Engineer: The target is a pyridoxamine 5'-phosphate oxidase-like protein from Actinomycetospora: MSAVEHAVVDQLGTAEARALLMTAEFGRLAFIDGHGPTVEPFAFALEDTAEDTAIVIAVGTGSGARAAVGQTVAFEVDEIDPVRRTGWSVVAVGTLHGAPATVTARPEPWPDPDGELVLLRLPAERLTGRRLRRETRRAGRR

The starting design is a 64-residue minibinder: DEKEEEIKILEYARDRVKYKLKKRRAQLEENKDDKEVSARIKRVIKARERSLASIEEALKELKQ

Here is the predicted structure of the unmutated complex.
């Protein structure tokens, strides 16, 4: 009798995706600029209530993300272990807004904490996720 | 089973947040003489504490 390792890909429920977002400090915003689709990395903070999740990022004057206010955008967070061949990815999709003055979730700035910054808020109108894990099954002879 | 797998994911997330809290609290001690840096670290710690509470509440509900 031998063991067989194989990959399993799960779709995550909303509670699972939220919990995984809570483990991370950085993600990537995908948006459209004057040259088409683009992606920028950001540290983020979460506003999370029982019914709502929103991502807050700090954006400098040199980032095209400031001009993406009003677009439907995606924010992706992942953790991949290439040695174990496991990991997860969570994507929040929604309309990007300027953060209100009352925002309490404040990210550590990335990439330039010393420049002028504005806070942008992305409600996760859709939150999806996938997990890659490894399973060992006993391979029966017969 | 799906419920058992959901619990495992939430327990993983809880443990990851606890680990990051430990690191941030050590970082706070290292920087306590810098008011601006300390204030930033404290805000991160509060956010992680809220995350931990949220995960623990979800676990409590799943485990009845």
């Amino acid at each position: 009798m031998s063991a067989v390792e194989h990959a399993v890909v799960d779709q995550l429920g909303t509670a699972e995706a939220r919990a995984l977002l809570m483990t991370a400090e950085f993600g990537r915003l995908a948006f459209i600029d004057g040259h088409g689709p683009t992606v920028e990395p950001f540290a983020f903070a979460l506003e999370d209530t029982a019914e709502d999740t929103a991502i807050v990022i700090a954006v400098g004057t040199g980032s095209g993300a400031r001009a993406a206010v009003g677009q439907t955008v995606a924010f992706e967070v992942d953790e991949i272990d290439p040695v174990r061949r496991t990991g997860w990815s969570v994507v929040a999709v929604g309309t990007l807004h300027g953060a209100p003055a009352t925002v309490t979730a404040r990210p550590e700035p990335w990439p330039d904490p010393d420049g002028e910054l504005v806070l942008l808020r992305l409600p996760a109108e859709r939150l999806t996720g996938r997990r890659l894990r490894r399973e060992t099954r006993r391979a029966g002879r017969r | 089973d799906e419920k058992e797998e959901e619990i495992k994911i939430l327990e993983y997330a809880r443990d990851r947040v606890k680990y990051k809290l430990k690191k941030r609290r050590a970082q706070l001690e290292e920087n306590k003489d810098d008011k601006e840096v300390s204030a930033r670290i404290k805000r991160v710690i509060k956010a992680r504490e809220r995350s931990l509470a949220s995960i623990e509440e979800a676990l409590k509900e799943l485990k009845q």

Which part of the target are we looking at?

Analyst: The site spans helical residues A15, E16, A19, L20, M22 and T23; strand residues D10, Q11, L12, A45, L46, D48, E79, W88 and R131; and loop residues G13, A24, E25, R106, P107 and E108. All structures and binding outcomes here are computed, and none is measured. The starting design, our first reference, has no reliable pose.

Engineer: Would I regret ordering E6Q with R16Y, both in binder helix 1?

Analyst: Probably; predicted binding gets worse. Both mutations replace a charged side chain with a neutral one, but neither design docks convincingly, so contacts cannot explain the decline.

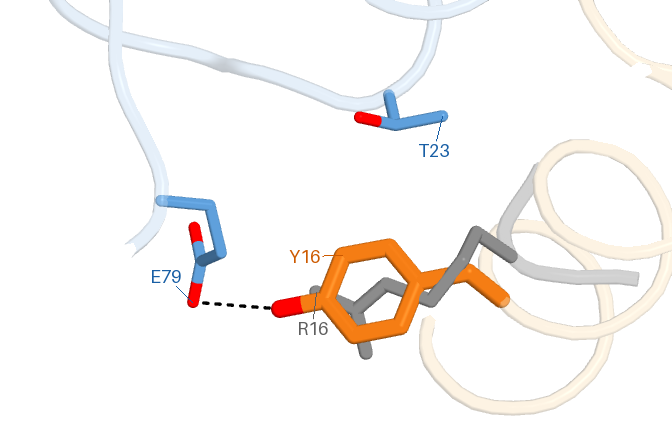
Binder mutation R16Y near target T23 and E79, with the old side chain gray, the new one orange and target residues blue. Dashes in these pictures mark polar contacts in a single prediction; the discussion ignores those that don't recur across predictions.

Engineer: How would you classify L10A with A13N: enhancing, neutral or detrimental?

Analyst: Detrimental to predicted affinity. Helix 1 gives up a large hydrophobic side chain and gains asparagine, a poor helix former. Either might matter, though there is no dependable pose to check.

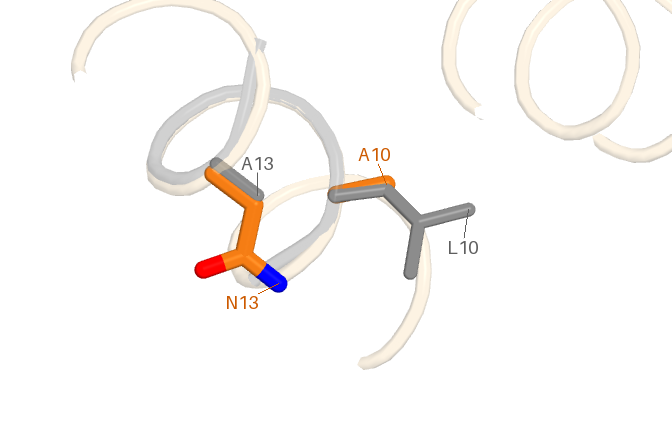
Binder mutations L10A and A13N, with the old binder laid onto the new pose and no target residue near enough to draw.

Engineer: Does the candidate with A13I and V17F hold the target more tightly?

Analyst: Seemingly not; its modelled grip loosens. The mutations add hydrophobic bulk on successive turns of helix 1, yet the binder's placement stays uncertain, as does the cause.

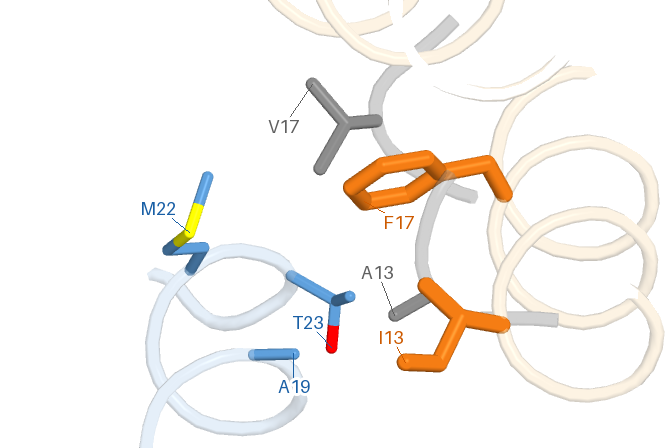
Binder mutations A13I and V17F beside target A19, M22 and T23.

Engineer: Is Y12R with A13G an order I'd regret?

Analyst: Probably; binding is expected to weaken. Helix 1 trades an aromatic ring for a positive charge, and glycine may make it less stable. No trustworthy contacts support that guess. The starting design remains the reference.

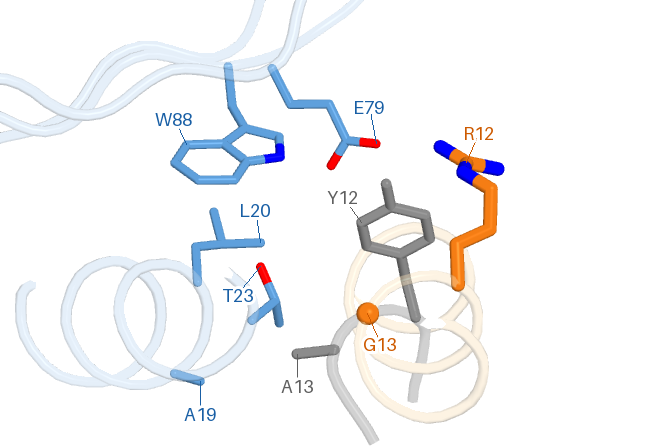
Binder mutations Y12R and A13G with target A19, L20, T23, E79 and W88.

Engineer: What is the effect on affinity of A47R with S51Y, in helix 2?

Analyst: Strongly enhancing, in the prediction. The binder now has a well-defined pose. Its R47 lies against target A45 and hydrogen-bonds to the backbone of target R106. Its Y51 packs against target M22 and L46 and hydrogen-bonds to the L46 backbone. Both longer side chains combine packing with a polar tip, which plausibly anchors the helix, though neither can take the credit alone. This candidate becomes the reference.

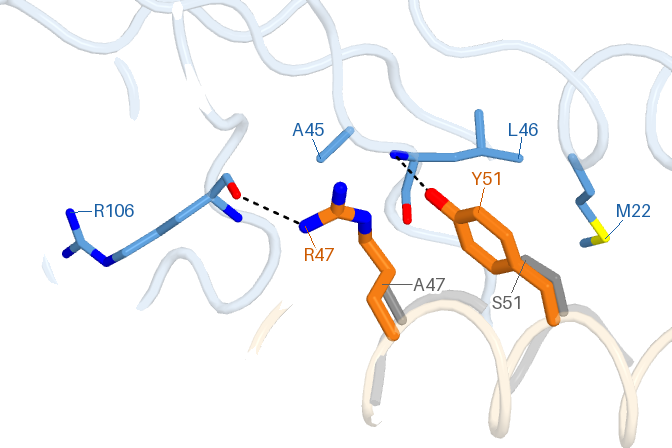
Binder mutations S51Y and A47R with target M22, A45, L46 and R106.

Engineer: Does adding R16Y and I55L tighten the hold?

Analyst: Apparently not; the predicted hold weakens. In helix 1, Y16 keeps the arginine's contact with target T23 but loses its salt bridge to E79. In helix 2, L55 reaches target A19 as well as M22. Elsewhere, binder L10 leaves target E16, and binder Y12 and K20 lose their hydrogen bonds to target E79 and T23. The polar losses may outweigh the extra packing.

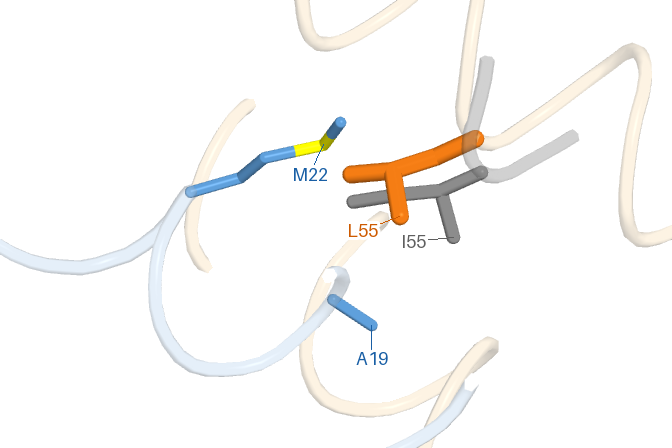
Binder mutation I55L beside target A19 and M22.

Engineer: Would I be sorry to order I41T with S54I, both in helix 2?

Analyst: Not really; predicted binding is about the same. Binder position 41 makes no persistent target contact either way. I54 still rests on target M22 but cannot make the serine's hydrogen bond to target D48, which suggests that bond is dispensable. The reference stays as it is.

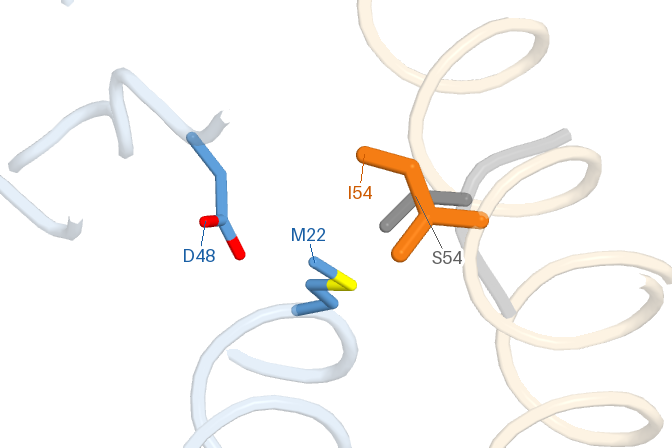
Binder mutation S54I beside target M22 and D48.

Engineer: Is R43W with R47F enhancing, neutral or detrimental?

Analyst: Severely detrimental to computed affinity. In the reference's helix 2, R43 pairs with target E108, while R47 touches target A45 and bonds to the R106 backbone. With aromatic rings at both positions, the binder has no reliable pose. Tryptophan lacks the charge and phenylalanine has no side-chain donor, so this region probably needs more than bulk.

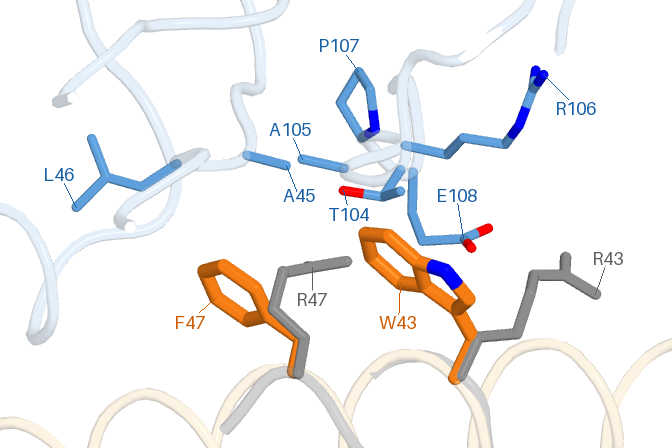
Binder mutations R47F and R43W, laid onto the earlier design's pose, with target A45, L46 and T104 through E108.

Engineer: Do Y12M and K20N give helix 1 a firmer grip?

Analyst: Seemingly not; the modelled grip slackens. Binder Y12 rests on target L20 and hydrogen-bonds to E79, whereas methionine only grazes L20. Binder K20 bonds to the backbone of target T23, a residue the shorter asparagine hardly reaches. Either loss could account for the result.

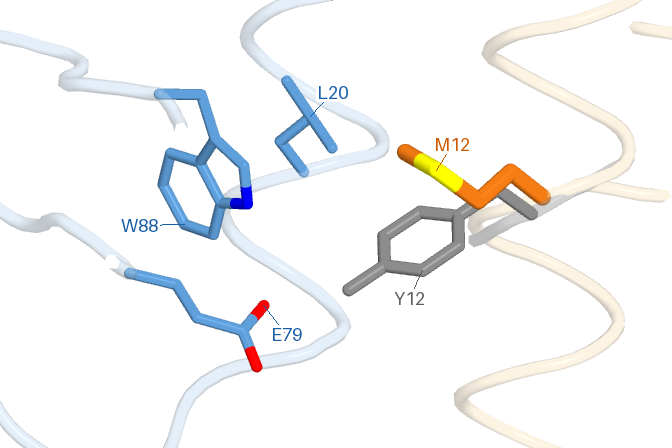
Binder mutation Y12M with target L20, E79 and W88.

Engineer: Would I regret choosing I9A with R40N?

Analyst: Very likely; predicted binding gets far worse. In helix 1, I9 sits against target E16, L20 and R131, while alanine reaches only E16. In helix 2, N40 loses the arginine's packing on target E108. Binder E5 also loses its salt bridge to target R131, and binder E6 and L10 leave target E16. Shrinking position 9 may unseat that end of helix 1, though R40N could contribute.

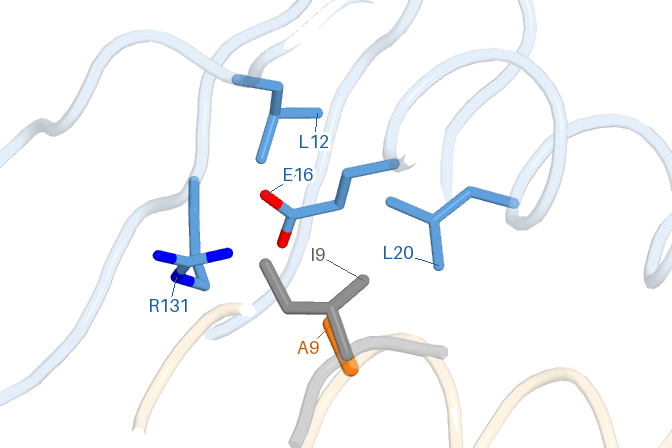
Binder mutation I9A with target L12, E16, L20 and R131.

Engineer: How do you classify I9M with R43K?

Analyst: Detrimental, as modelled. Binder M9 touches the same target residues as isoleucine, but K43 fails to keep the salt bridge to target E108, perhaps for lack of reach. Binder E5 parts from target R131, binder L10 leaves target E16 and A19, and binder E6 sits near the like-charged E16. New contacts from binder V17 to target M22 and binder K20 to target E25 apparently do not compensate.

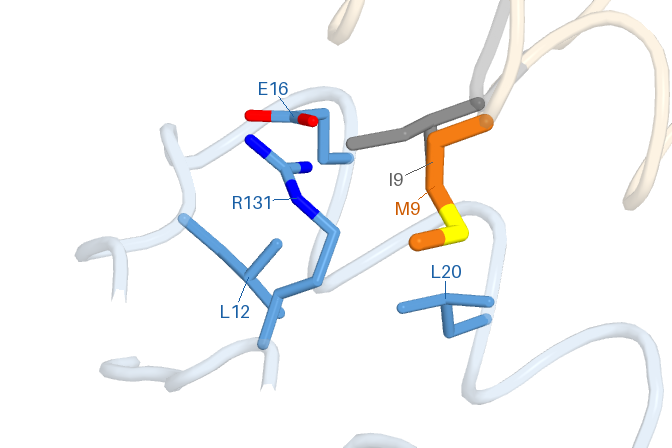
Binder mutation I9M with target L12, E16, L20 and R131.

Engineer: Does the candidate with L10T and R16P hold on more tightly?

Analyst: Seemingly not; its predicted grip loosens sharply. In the reference, binder L10 covers target E16 and A19, and binder R16 engages target T23 and E79. The candidate cannot be placed with confidence. Proline lacks a backbone amide hydrogen and may distort helix 1, although its effect is not separated from the threonine's.

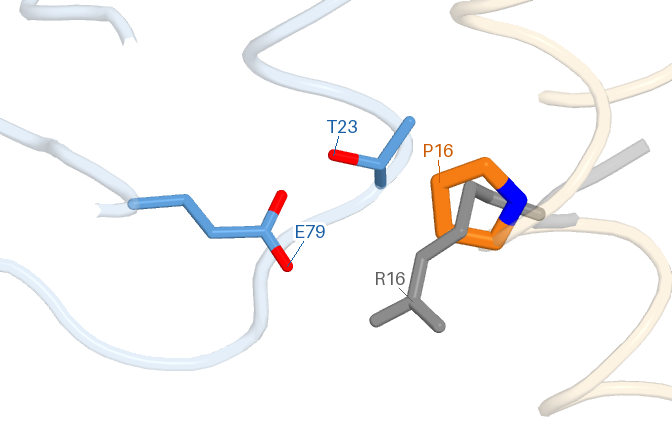
Binder mutation R16P, laid onto the earlier design's pose, with target T23 and E79.

Engineer: Is R16K with K20R something I'd regret ordering?

Analyst: Not really; expected binding is essentially unchanged. Binder K16 keeps the packing on target T23 and the salt bridge to E79, and binder R20 keeps the hydrogen bond to the T23 backbone. Either long, positive side chain seems to serve at these helix 1 positions. Neither mutation is carried forward.

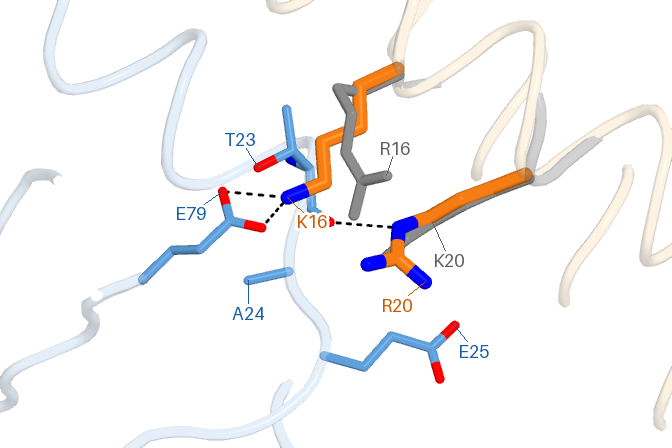
Binder mutations K20R and R16K with target T23, A24, E25 and E79.

Engineer: Which way do E6A and Y51N move affinity, if at all?

Analyst: Steeply down, in the prediction. In helix 1, A6 touches target E16 as the glutamate does. In helix 2, N51 retains target M22 but loses the tyrosine's packing and backbone hydrogen bond at L46. Binder L10 also comes off target E16 and A19, and binder R40 off target E108. Losing the ring's reach looks the likelier cause, but that is an inference.

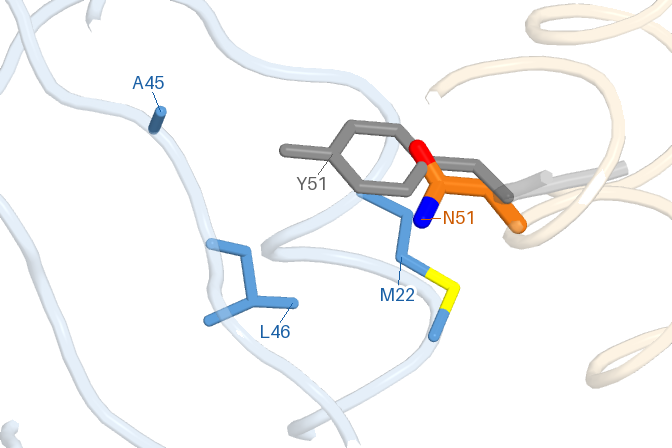
Binder mutation Y51N with target M22, A45 and L46.

Engineer: Is the hold any tighter with E5P and R50E?

Analyst: Apparently not; the computed hold weakens. Near the start of helix 1, E5 forms a salt bridge with target R131, whereas proline merely brushes target E16. In helix 2, R50 only skims target L46, and glutamate makes no lasting contact. The lost bridge may matter with nothing substantial replacing it, as may the charge reversal near an acidic site.

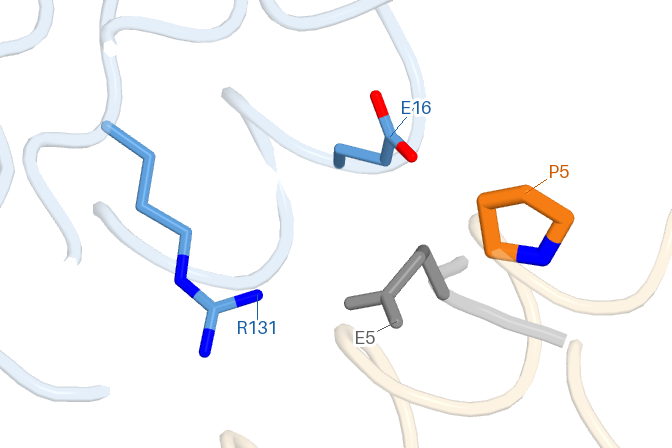
Binder mutation E5P with target E16 and R131.

Engineer: Would I regret ordering E5R with L10H?

Analyst: No, predicted binding improves. Binder position 5 gives up target R131 for a salt bridge with E16, packing against D10 and L12, and a hydrogen bond to the Q11 backbone. Binder H10 rests on target A15 and A19, where leucine covers E16 and A19. Along helix 1, E6 gains a backbone hydrogen bond with target E16, I9 reaches target L12, and Y12 hydrogen-bonds to target W88. Arginine plausibly suits this acidic patch, but the gain belongs to the pair, and both join the reference.

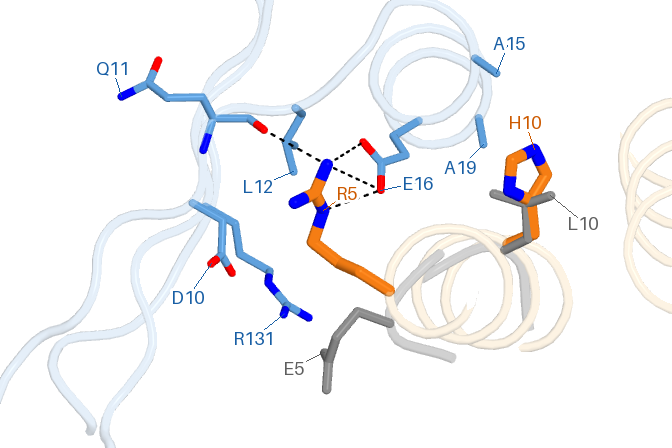
Binder mutations E5R and L10H with target D10, Q11, L12, A15, E16, A19 and R131.

Engineer: How would you classify R48E with I55E, in helix 2?

Analyst: Strongly detrimental to predicted affinity. Binder R48 hydrogen-bonds to the backbones of target M22 and A24 and forms a salt bridge with E25, while binder I55 lies against target M22. With two glutamates, no dependable pose remains. E48 would probably repel E25 and cannot donate those bonds, and E55 would put charge against a hydrophobic side chain.

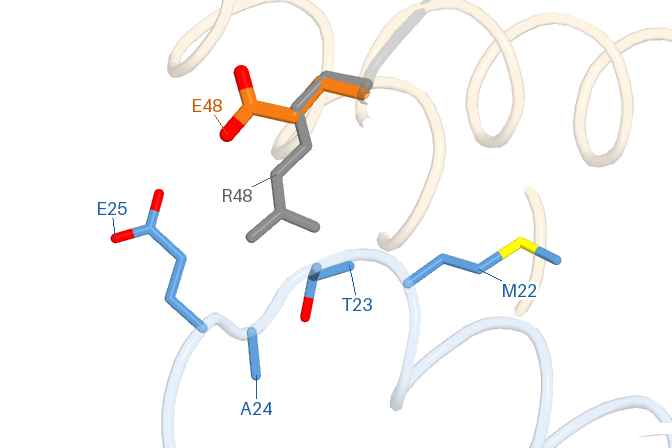
Binder mutation R48E, laid onto the earlier design's pose, with target M22, T23, A24 and E25.

Engineer: Which design comes out best overall?

Analyst: The one carrying E5R, L10H, A47R and S51Y. It has a confidently modelled interface and is predicted to bind far better than the start: DEKEREIKIHEYARDRVKYKLKKRRAQLEENKDDKEVSARIKRVIKRRERYLASIEEALKELKQ

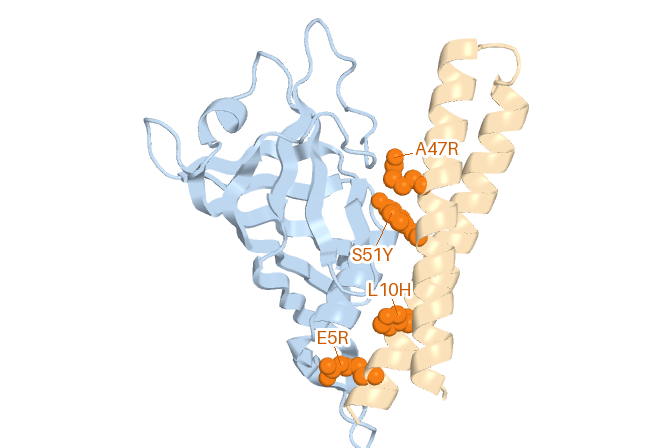
The whole final complex, with the target pale blue, the binder pale orange and side chains that differ from the start as orange spheres.

Engineer: So what does this target want from a binder?

Analyst: The predictions favor hydrophobic packing around target L20 and M22, surrounded by long, positive side chains that reach acidic residues and backbone carbonyls. Because the mutations come in pairs, individual preferences are inferred.

On binder helix 2, that means tyrosine at 51 spanning target M22 and L46, and a hydrophobic residue such as isoleucine at 55. Arginines at 43, 47 and 48 meet target E108, the R106 backbone and the region around E25, respectively.

On helix 1, the favored residues are arginine at 5 facing target E16, isoleucine at 9 against target L12 and L20, histidine at 10 over target A15 and A19, and tyrosine at 12 bonding to target E79 and W88. Binder positions 16 and 20 appear to accept lysine or arginine, which should not be assumed for 43, and positions 41 and 54 seem tolerant.

The predictions argue against shrinking binder positions 9 or 51, putting aromatics in place of the arginines at 16, 43 or 47, introducing proline into helix 1, and placing acidic side chains at 48 or 55.